# Design review: a minibinder against a C-type lysozyme inhibitor domain-containing protein

The target is a C-type lysozyme inhibitor domain-containing protein from *Pseudoalteromonas phenolica*.

Target sequence: MKKLALTLALCLVSITSVQAKVVTCEDKIDSITVQPNNDVWIWFEYEDTAKLKANHSRRYELLGRAYIAMANKETVRFKIDNGELRSTKCHDLDTGFSTLIDIVN

Starting binder: MSRERERERERERERLRFAGRGPSVSTEVIREFLESQKRVLRGEQPKILIVPNPDGSFTIMPLDPKDIPAVQKIIDALERALRERQ

In silico complex, binder last:
């Protein structure tokens, strides 16, 4: 009973886990908007817009890297979580579902 | 042409009037933005413009040299917002 219940609990956690679709994109940053709730919207030149969530553990670091890249007009490589139900394409980012999780360059 | 220019100035004044007044905008964020814009006036990096929006958000964009006069106006608005919070 306990072994079967533990196995079912582990399986249920695995089944109910939402797996993010992560895509790596390259673009320049046109502007950055800091929202009143402290979310950061990053407006890319071609790829549209992604959201850096206020609760991201590296929020301050990534915001600073984004500022500098934007000011220097540098191309960034960045990772986007597009959510479970979205395309893995870079050209269709939207703050409603596209979350910036890392800048890798 | 002067009427269109005056409407643009009115929109900018309205934008600056609401700087830092949103209920969720933290005083710490306003202080960070103020220090950033003061660094820009001193010629320091990163050279960015921080524009307050009427909804309480801030737009951060690369500094164009023609925007330098606006940096001082933004500093004044952020300092006003800090005084109003004390």
């Amino acid at each position: 009973m306990k072994k079967l219940a533990l196995t079912l609990a582990l399986c249920l956690v695995s089944i109910t886990s939402v797996q993010a679709k992560v895509v790596t994109c390259e673009d320049k940053i046109d502007s950055i908007t800091v929202q009143p709730n402290n979310d950061v919207w990053i407006w890319f030149e071609y790829e549209d817009t992604a959201k850096l969530k206020a609760n991201h553990s590296r929020r301050y670091e990534l915001l600073g890297r984004a500022y500098i890249a934007m000011a220097n007009k540098e191309t960034v490589r960045f990772k986007i979580d597009n959510g479970e139900l979205r395309s893995t394409k870079c050209h269709d980012l939207d703050t409603g579902f596209s979350t910036l999780i890392d800048i890798v360059n | 042409m002067s009427r269109e220019r005056e409407r643009e100035r009115e929109r900018e004044r309205e934008r600056l009037r609401f700087a830092g007044r949103g209920p969720s905008v933290s005083t710490e964020v306003i202080r960070e933005f103020l220090e950033s814009q003061k660094r820009v006036l001193r010629g320091e990096q990163p050279k960015i413009l921080i524009v307050p929006n009427p909804d309480g958000s801030f737009t951060i964009m690369p500094l164009d040299p023609k925007d330098i006069p606006a940096v001082q106006k933004i500093i004044d608005a952020l300092e006003r917002a800090l005084r109003e919070r004390q």

Every complex described here is a computed model, and every binding outcome is a prediction rather than a measurement.

## Round 1: S57M

Methionine replaces Ser57 in the binder's second strand. The starting design has no reliable placement on the target, so the serine has no assignable contacts. Predicted binding is reduced. The variant cannot be placed reliably either, which leaves no structural explanation, and the starting design remains the incumbent.

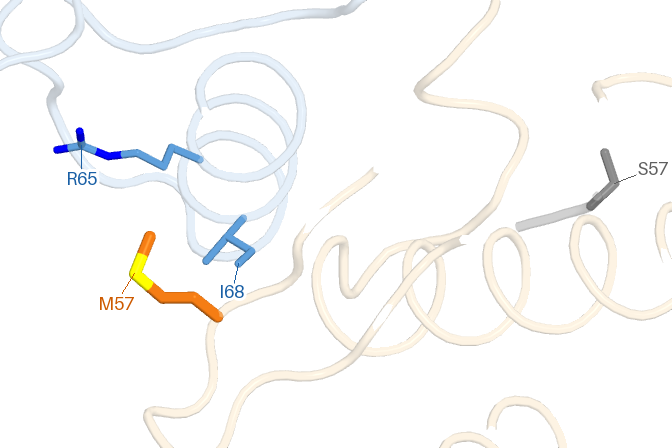
S57M near target Arg65 and Ile68, with the old binder overlaid on the new pose, the old side chain in gray, the new in orange and target residues in blue. These views use one predicted model apiece and draw its polar contacts as dashes; only those that persist from model to model count as bonds in the text.

## Round 2: M61G

Binder Met61, on the same strand and likewise without assignable contacts, becomes glycine. The calculation disfavors the change, and it is dropped. The pose stays uncertain, though glycine's flexibility may destabilize the strand.

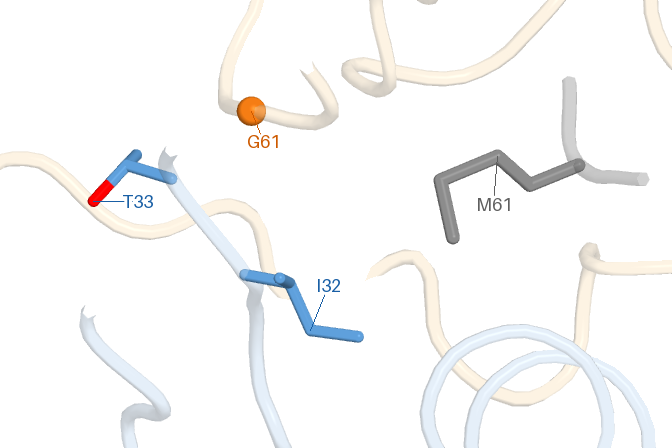
M61G near target Ile32 and Thr33, with the old binder overlaid on the new pose.

## Round 3: V29M

Val29, in the second helix of the still unplaced binder, becomes methionine. Predicted binding is greatly improved, and this variant becomes the incumbent. The complex now has a defined pose, with Met29 resting against Tyr60 and Leu63 on a target helix. The longer, flexible side chain probably reaches a hydrophobic patch that valine cannot.

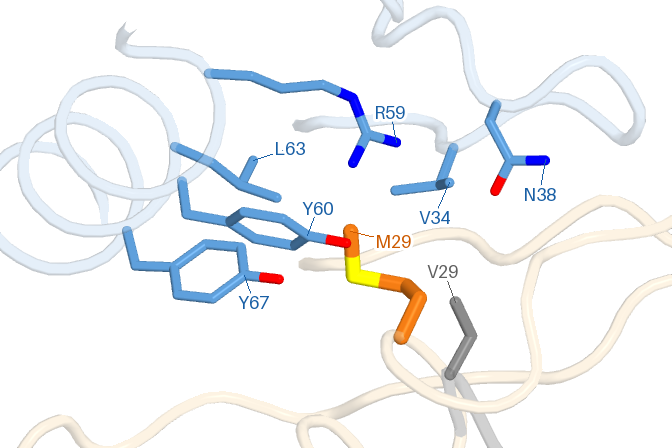
V29M with target Val34, Asn38, Arg59, Tyr60, Leu63 and Tyr67.

## Round 4: A19P, I60L and K66A

Binder Ala19 and Lys66, in the first and third helices, make no persistent target contact. Ile60, in the second strand, forms a backbone hydrogen bond with target Ile32 and lies against that residue and target Tyr67. With all three changed, predicted binding is much weaker, and the incumbent stands.

Leu60 keeps the same partners, but the pose shifts. Proline may disrupt the first helix, although no single change can be blamed.

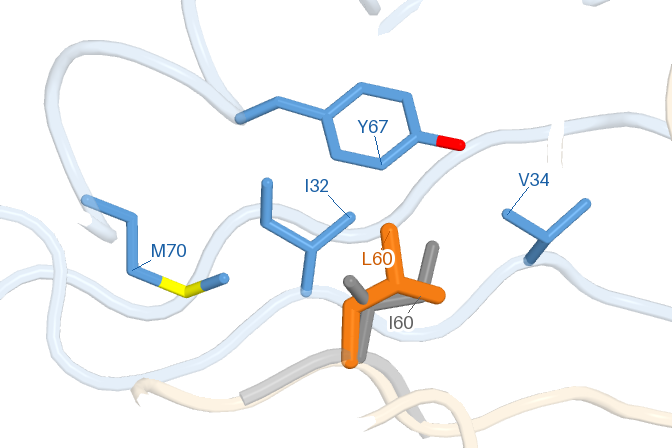
I60L with target Ile32, Val34, Tyr67 and Met70.

## Round 5: F58Q, T59D and M61F

These changes all fall in the binder's second strand. Phe58 pairs its backbone with target Val34, Thr59 grazes target Ile32 and Thr33, and Met61 grazes target Met70. The set is predicted to be strongly deleterious and is discarded.

The binder adopts a different pose. Gln58 has no stable contact, Asp59 brushes target Thr33 and Val34, and Phe61 brushes target Val34 and Asn38. Disrupted strand pairing is a plausible cause, particularly since aspartate suits strands poorly, but the changes are not tested separately.

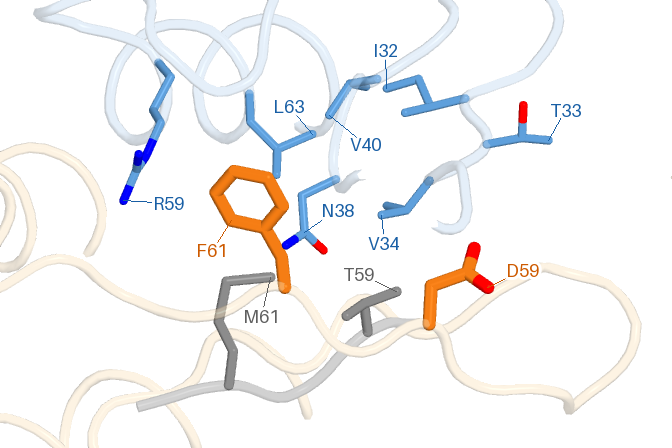
M61F and T59D near target Ile32, Thr33, Val34 and Asn38, with the old binder overlaid on the new pose.

## Round 6: E6R

Glu6, in the binder's first helix, has no lasting target contact, and arginine reverses its charge. Predicted binding is weaker, so glutamate stays. Arg6 lies against target Trp43, while the pose shifts and binder Val25 loses its backbone hydrogen bond to target Pro36. The new contact may draw the binder away from a more useful arrangement.

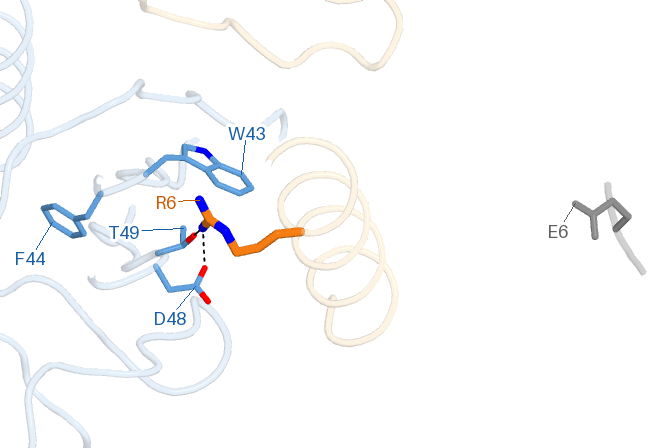
E6R near target Trp43, Phe44, Asp48 and Thr49, with the old binder overlaid on the new pose.

## Round 7: E32F

Binder Glu32, one helical turn from Met29 and without a consistent target partner, becomes phenylalanine. The change is predicted to be beneficial and joins V29M in the incumbent.

The ring nestles against target Tyr60, Leu63 and Tyr67, a surface that likely suits an aromatic group better than a carboxylate. Binder Met29 also gains packing with target Val34 and a hydrogen bond from its backbone to target Tyr60, while binder Ser26 gains one to target Asn38.

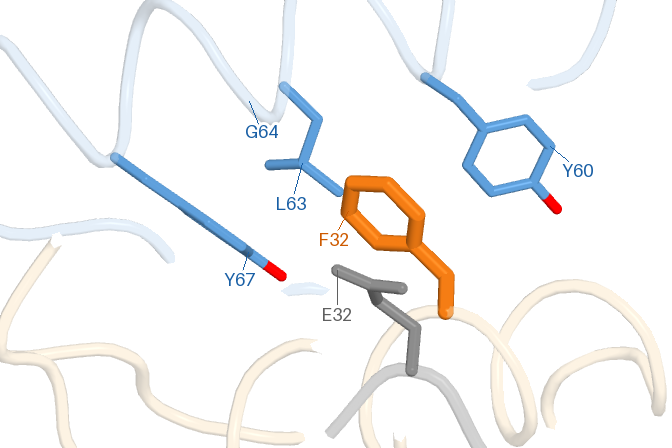
E32F with target Tyr60, Leu63, Gly64 and Tyr67.

## Round 8: I48L

Leucine replaces Ile48, which sits in the binder's first strand against target Tyr67. Predicted binding is sharply reduced, and isoleucine is retained.

Leu48 reaches target Met70 and Ala71 as well as Tyr67, and binder Ser24 and Val25 gain contacts. However, the hydrogen bonds acquired in round 7 disappear, as does the packing of binder Phe32 against target Tyr60. The altered branching may nudge the binder's second helix out of position, at a cost the added contacts do not repay.

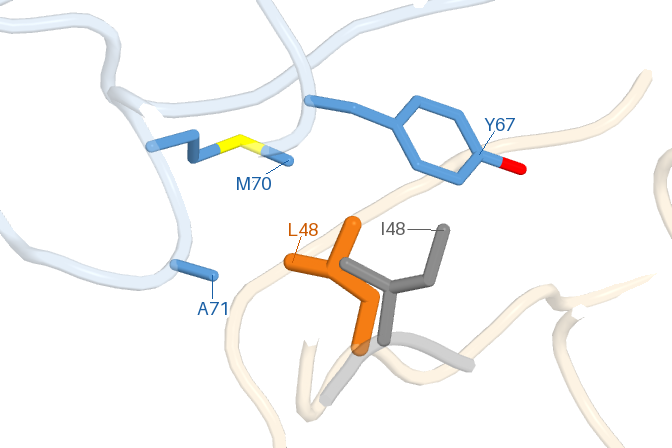
I48L with target Tyr67, Met70 and Ala71.

## Round 9: E6R, E14A and I60L

Binder Glu6 and Glu14, both in the first helix, have no regular target partners, while Ile60 contacts target Ile32 and Tyr67. The combination is disfavored by the calculation and is not kept.

Arg6 skims target Asp30, Phe44, Glu45 and Asp48, Ala14 stays unengaged, and Leu60 preserves the old contacts. Binder Ile48 gains target Met70 and Ala71, but target Tyr60 loses its hydrogen bond with binder Met29 and its packing with binder Phe32. As in round 8, a looser hold on that tyrosine may contribute.

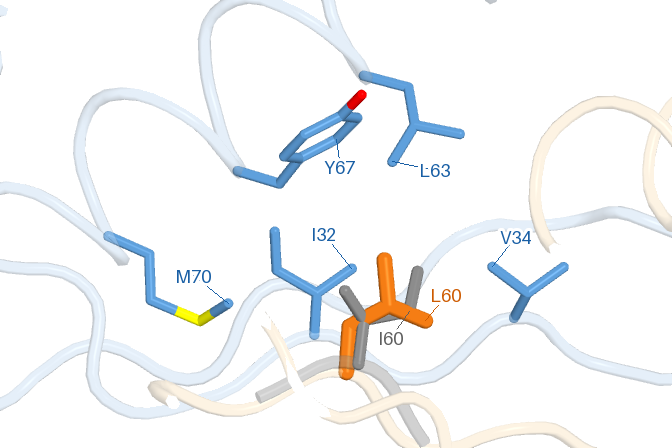
I60L, within the combined change, with target Ile32, Val34, Leu63, Tyr67 and Met70.

## Round 10: I60L

Binder Ile60, paired with target Ile32 and touching target Tyr67, now becomes leucine with no accompanying change. Predicted binding is reduced, and the incumbent holds. Leucine keeps the backbone hydrogen bond and the same packing partners, so the contacts do not explain the result. Isoleucine's stronger preference for strands may matter.

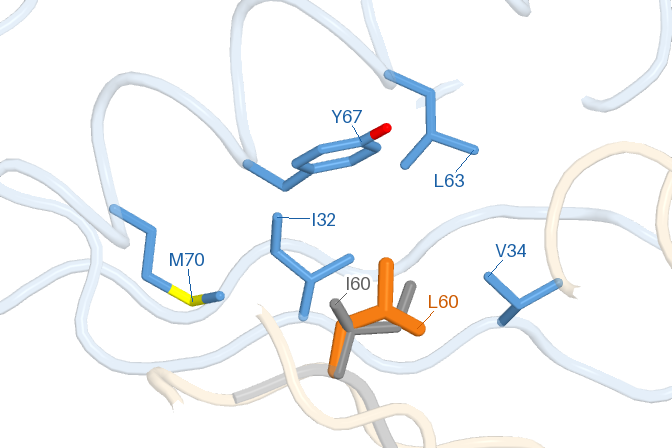
I60L alone, with target Ile32, Val34, Leu63, Tyr67 and Met70.

## Round 11: E14A, S36I and M61R

Binder Glu14 has no persistent contact. Ser36, in the second helix, only grazes target Tyr67, and Met61 does the same to target Met70. Predicted binding is stronger, and all three changes enter the incumbent.

Ile36 now packs against target Tyr67, whereas Ala14 remains unengaged and Arg61 still only grazes Met70. Binder Pro46 gains target Ala71, while binder Ile60 and Pro62 lose their packing with target Tyr67 and Met70, respectively. Extending the helix's hydrophobic face is a reasonable explanation, but S36I is not isolated, so the credit belongs to the set.

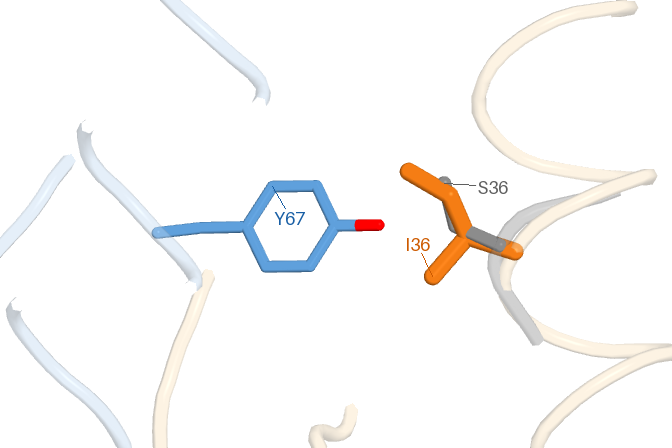
S36I beside target Tyr67.

## Round 12: I60V

Binder Ile60, whose packing and backbone bond now involve only target Ile32, is shortened to valine. The calculation strongly disfavors this, and isoleucine stays.

Val60 keeps both interactions and adds target Tyr67. Binder Pro62 regains target Met70, and binder Pro46 loses target Ala71. Valine also favors strands, so that preference alone cannot explain this position. Isoleucine's particular length and shape may set how the binder sits.

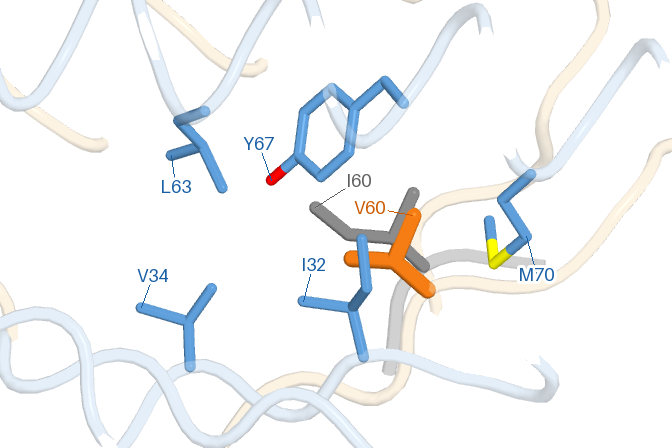
I60V with target Ile32, Val34, Leu63, Tyr67 and Met70.

## Round 13: S26D, G56W and I60W

Ser26, in a binder loop, hydrogen-bonds to target Asn38. In the second strand, Gly56 lightly touches target Pro36 and Ile60 pairs with target Ile32. Together the changes are predicted to be highly deleterious, and none is carried forward.

Asp26 keeps a backbone bond to target Asn38 and adds a salt bridge to target Arg59 and a hydrogen bond to target Tyr60. Trp56 rests on target Pro36, and Trp60 spreads across target Ile32, Val34, Leu63 and Tyr67. These richer contacts do not account for the loss, though the bulky rings may strain the binder.

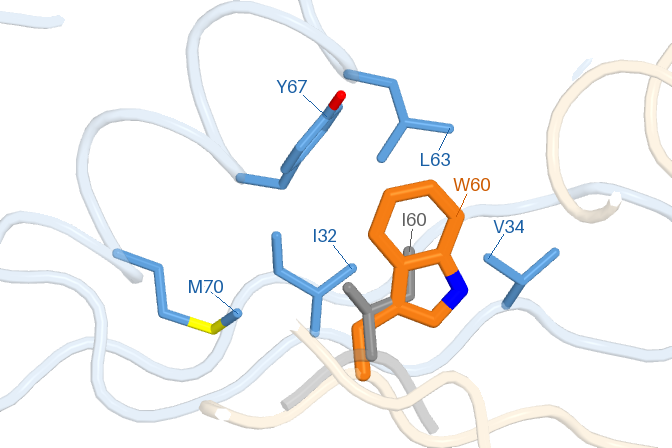
I60W with target Ile32, Val34, Leu63, Tyr67 and Met70.

## Round 14: F33H

Phe33, in the binder's second helix against target Val34, becomes histidine. Predicted binding is essentially unchanged, and the incumbent keeps phenylalanine.

His33 packs against target Tyr67 and hydrogen-bonds to it. Binder Ser57, Phe58 and Ile60 gain packing, while binder Met29 loses target Leu63 and binder Pro46 loses target Ala71. The gains and losses appear to cancel.

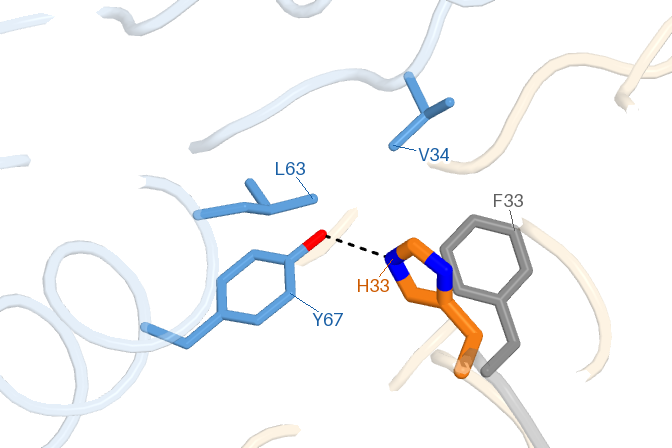
F33H with target Val34, Leu63 and Tyr67.

## Round 15: S24L

Leucine replaces Ser24, a binder loop residue whose backbone bonds to that of target Pro36. The change is predicted to be neutral and is not adopted. The Leu24 backbone bonds to target Asn38 instead. Both residues engage through the main chain, which may be why the side chain matters little.

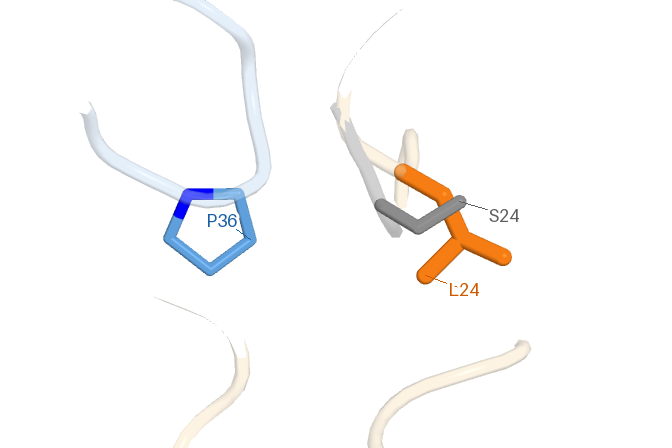
S24L beside target Pro36.

## Round 16: I60Y

Binder Ile60, paired with and packed against target Ile32, becomes tyrosine. Predicted binding is far weaker, and the incumbent remains. The variant has no dependable pose from which to read contacts. A large ring with a polar tip probably fits poorly where even leucine and valine are disfavored.

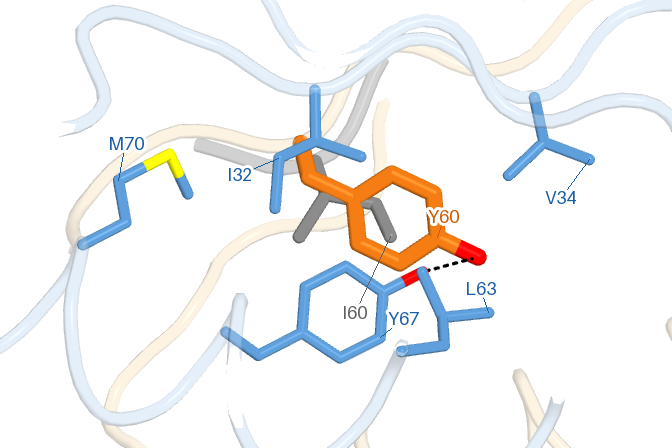
I60Y with target Ile32, Val34, Leu63, Tyr67 and Met70.

## The design with E14A, V29M, E32F, S36I and M61R

The best design overall is the incumbent from round 11. It has a confidently modeled interface and far stronger predicted binding than the start.

Final binder: MSRERERERERERARLRFAGRGPSVSTEMIRFFLEIQKRVLRGEQPKILIVPNPDGSFTIRPLDPKDIPAVQKIIDALERALRERQ

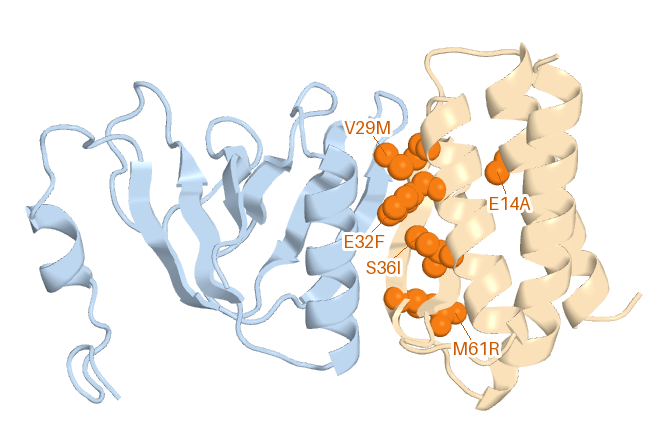
The final complex, with the target in pale blue, the binder in pale orange and side chains that differ from the start as orange spheres.

## What this target wants from a binder

The predictions favor a hydrophobic helix face against target Tyr60, Leu63 and Tyr67. Binder Met29 and Phe32 have the clearest support, each from a single change, while Ile36 is favored as part of a set. Position 33 accepts phenylalanine or histidine. Around this patch, binder Glu28 forms a salt bridge with target Arg59, and binder Pro46 lies against target Tyr67, Ile68 and Ala71, although neither position is varied.

Backbone hydrogen bonds carry much of the remaining modeled interface. Binder Phe58 and Ile60 pair with target Val34 and Ile32, and the binder loop from Ser24 to Ser26 engages target Pro36 and Asn38.

The calculation prefers isoleucine at binder positions 48 and 60. It argues against leucine at either, against valine or large aromatics at 60, against arginine at 6, and against changes that break the strand pairing or loosen the hold on target Tyr60. Extra contacts alone are a poor guide, since several variants gain them while predicted binding falls.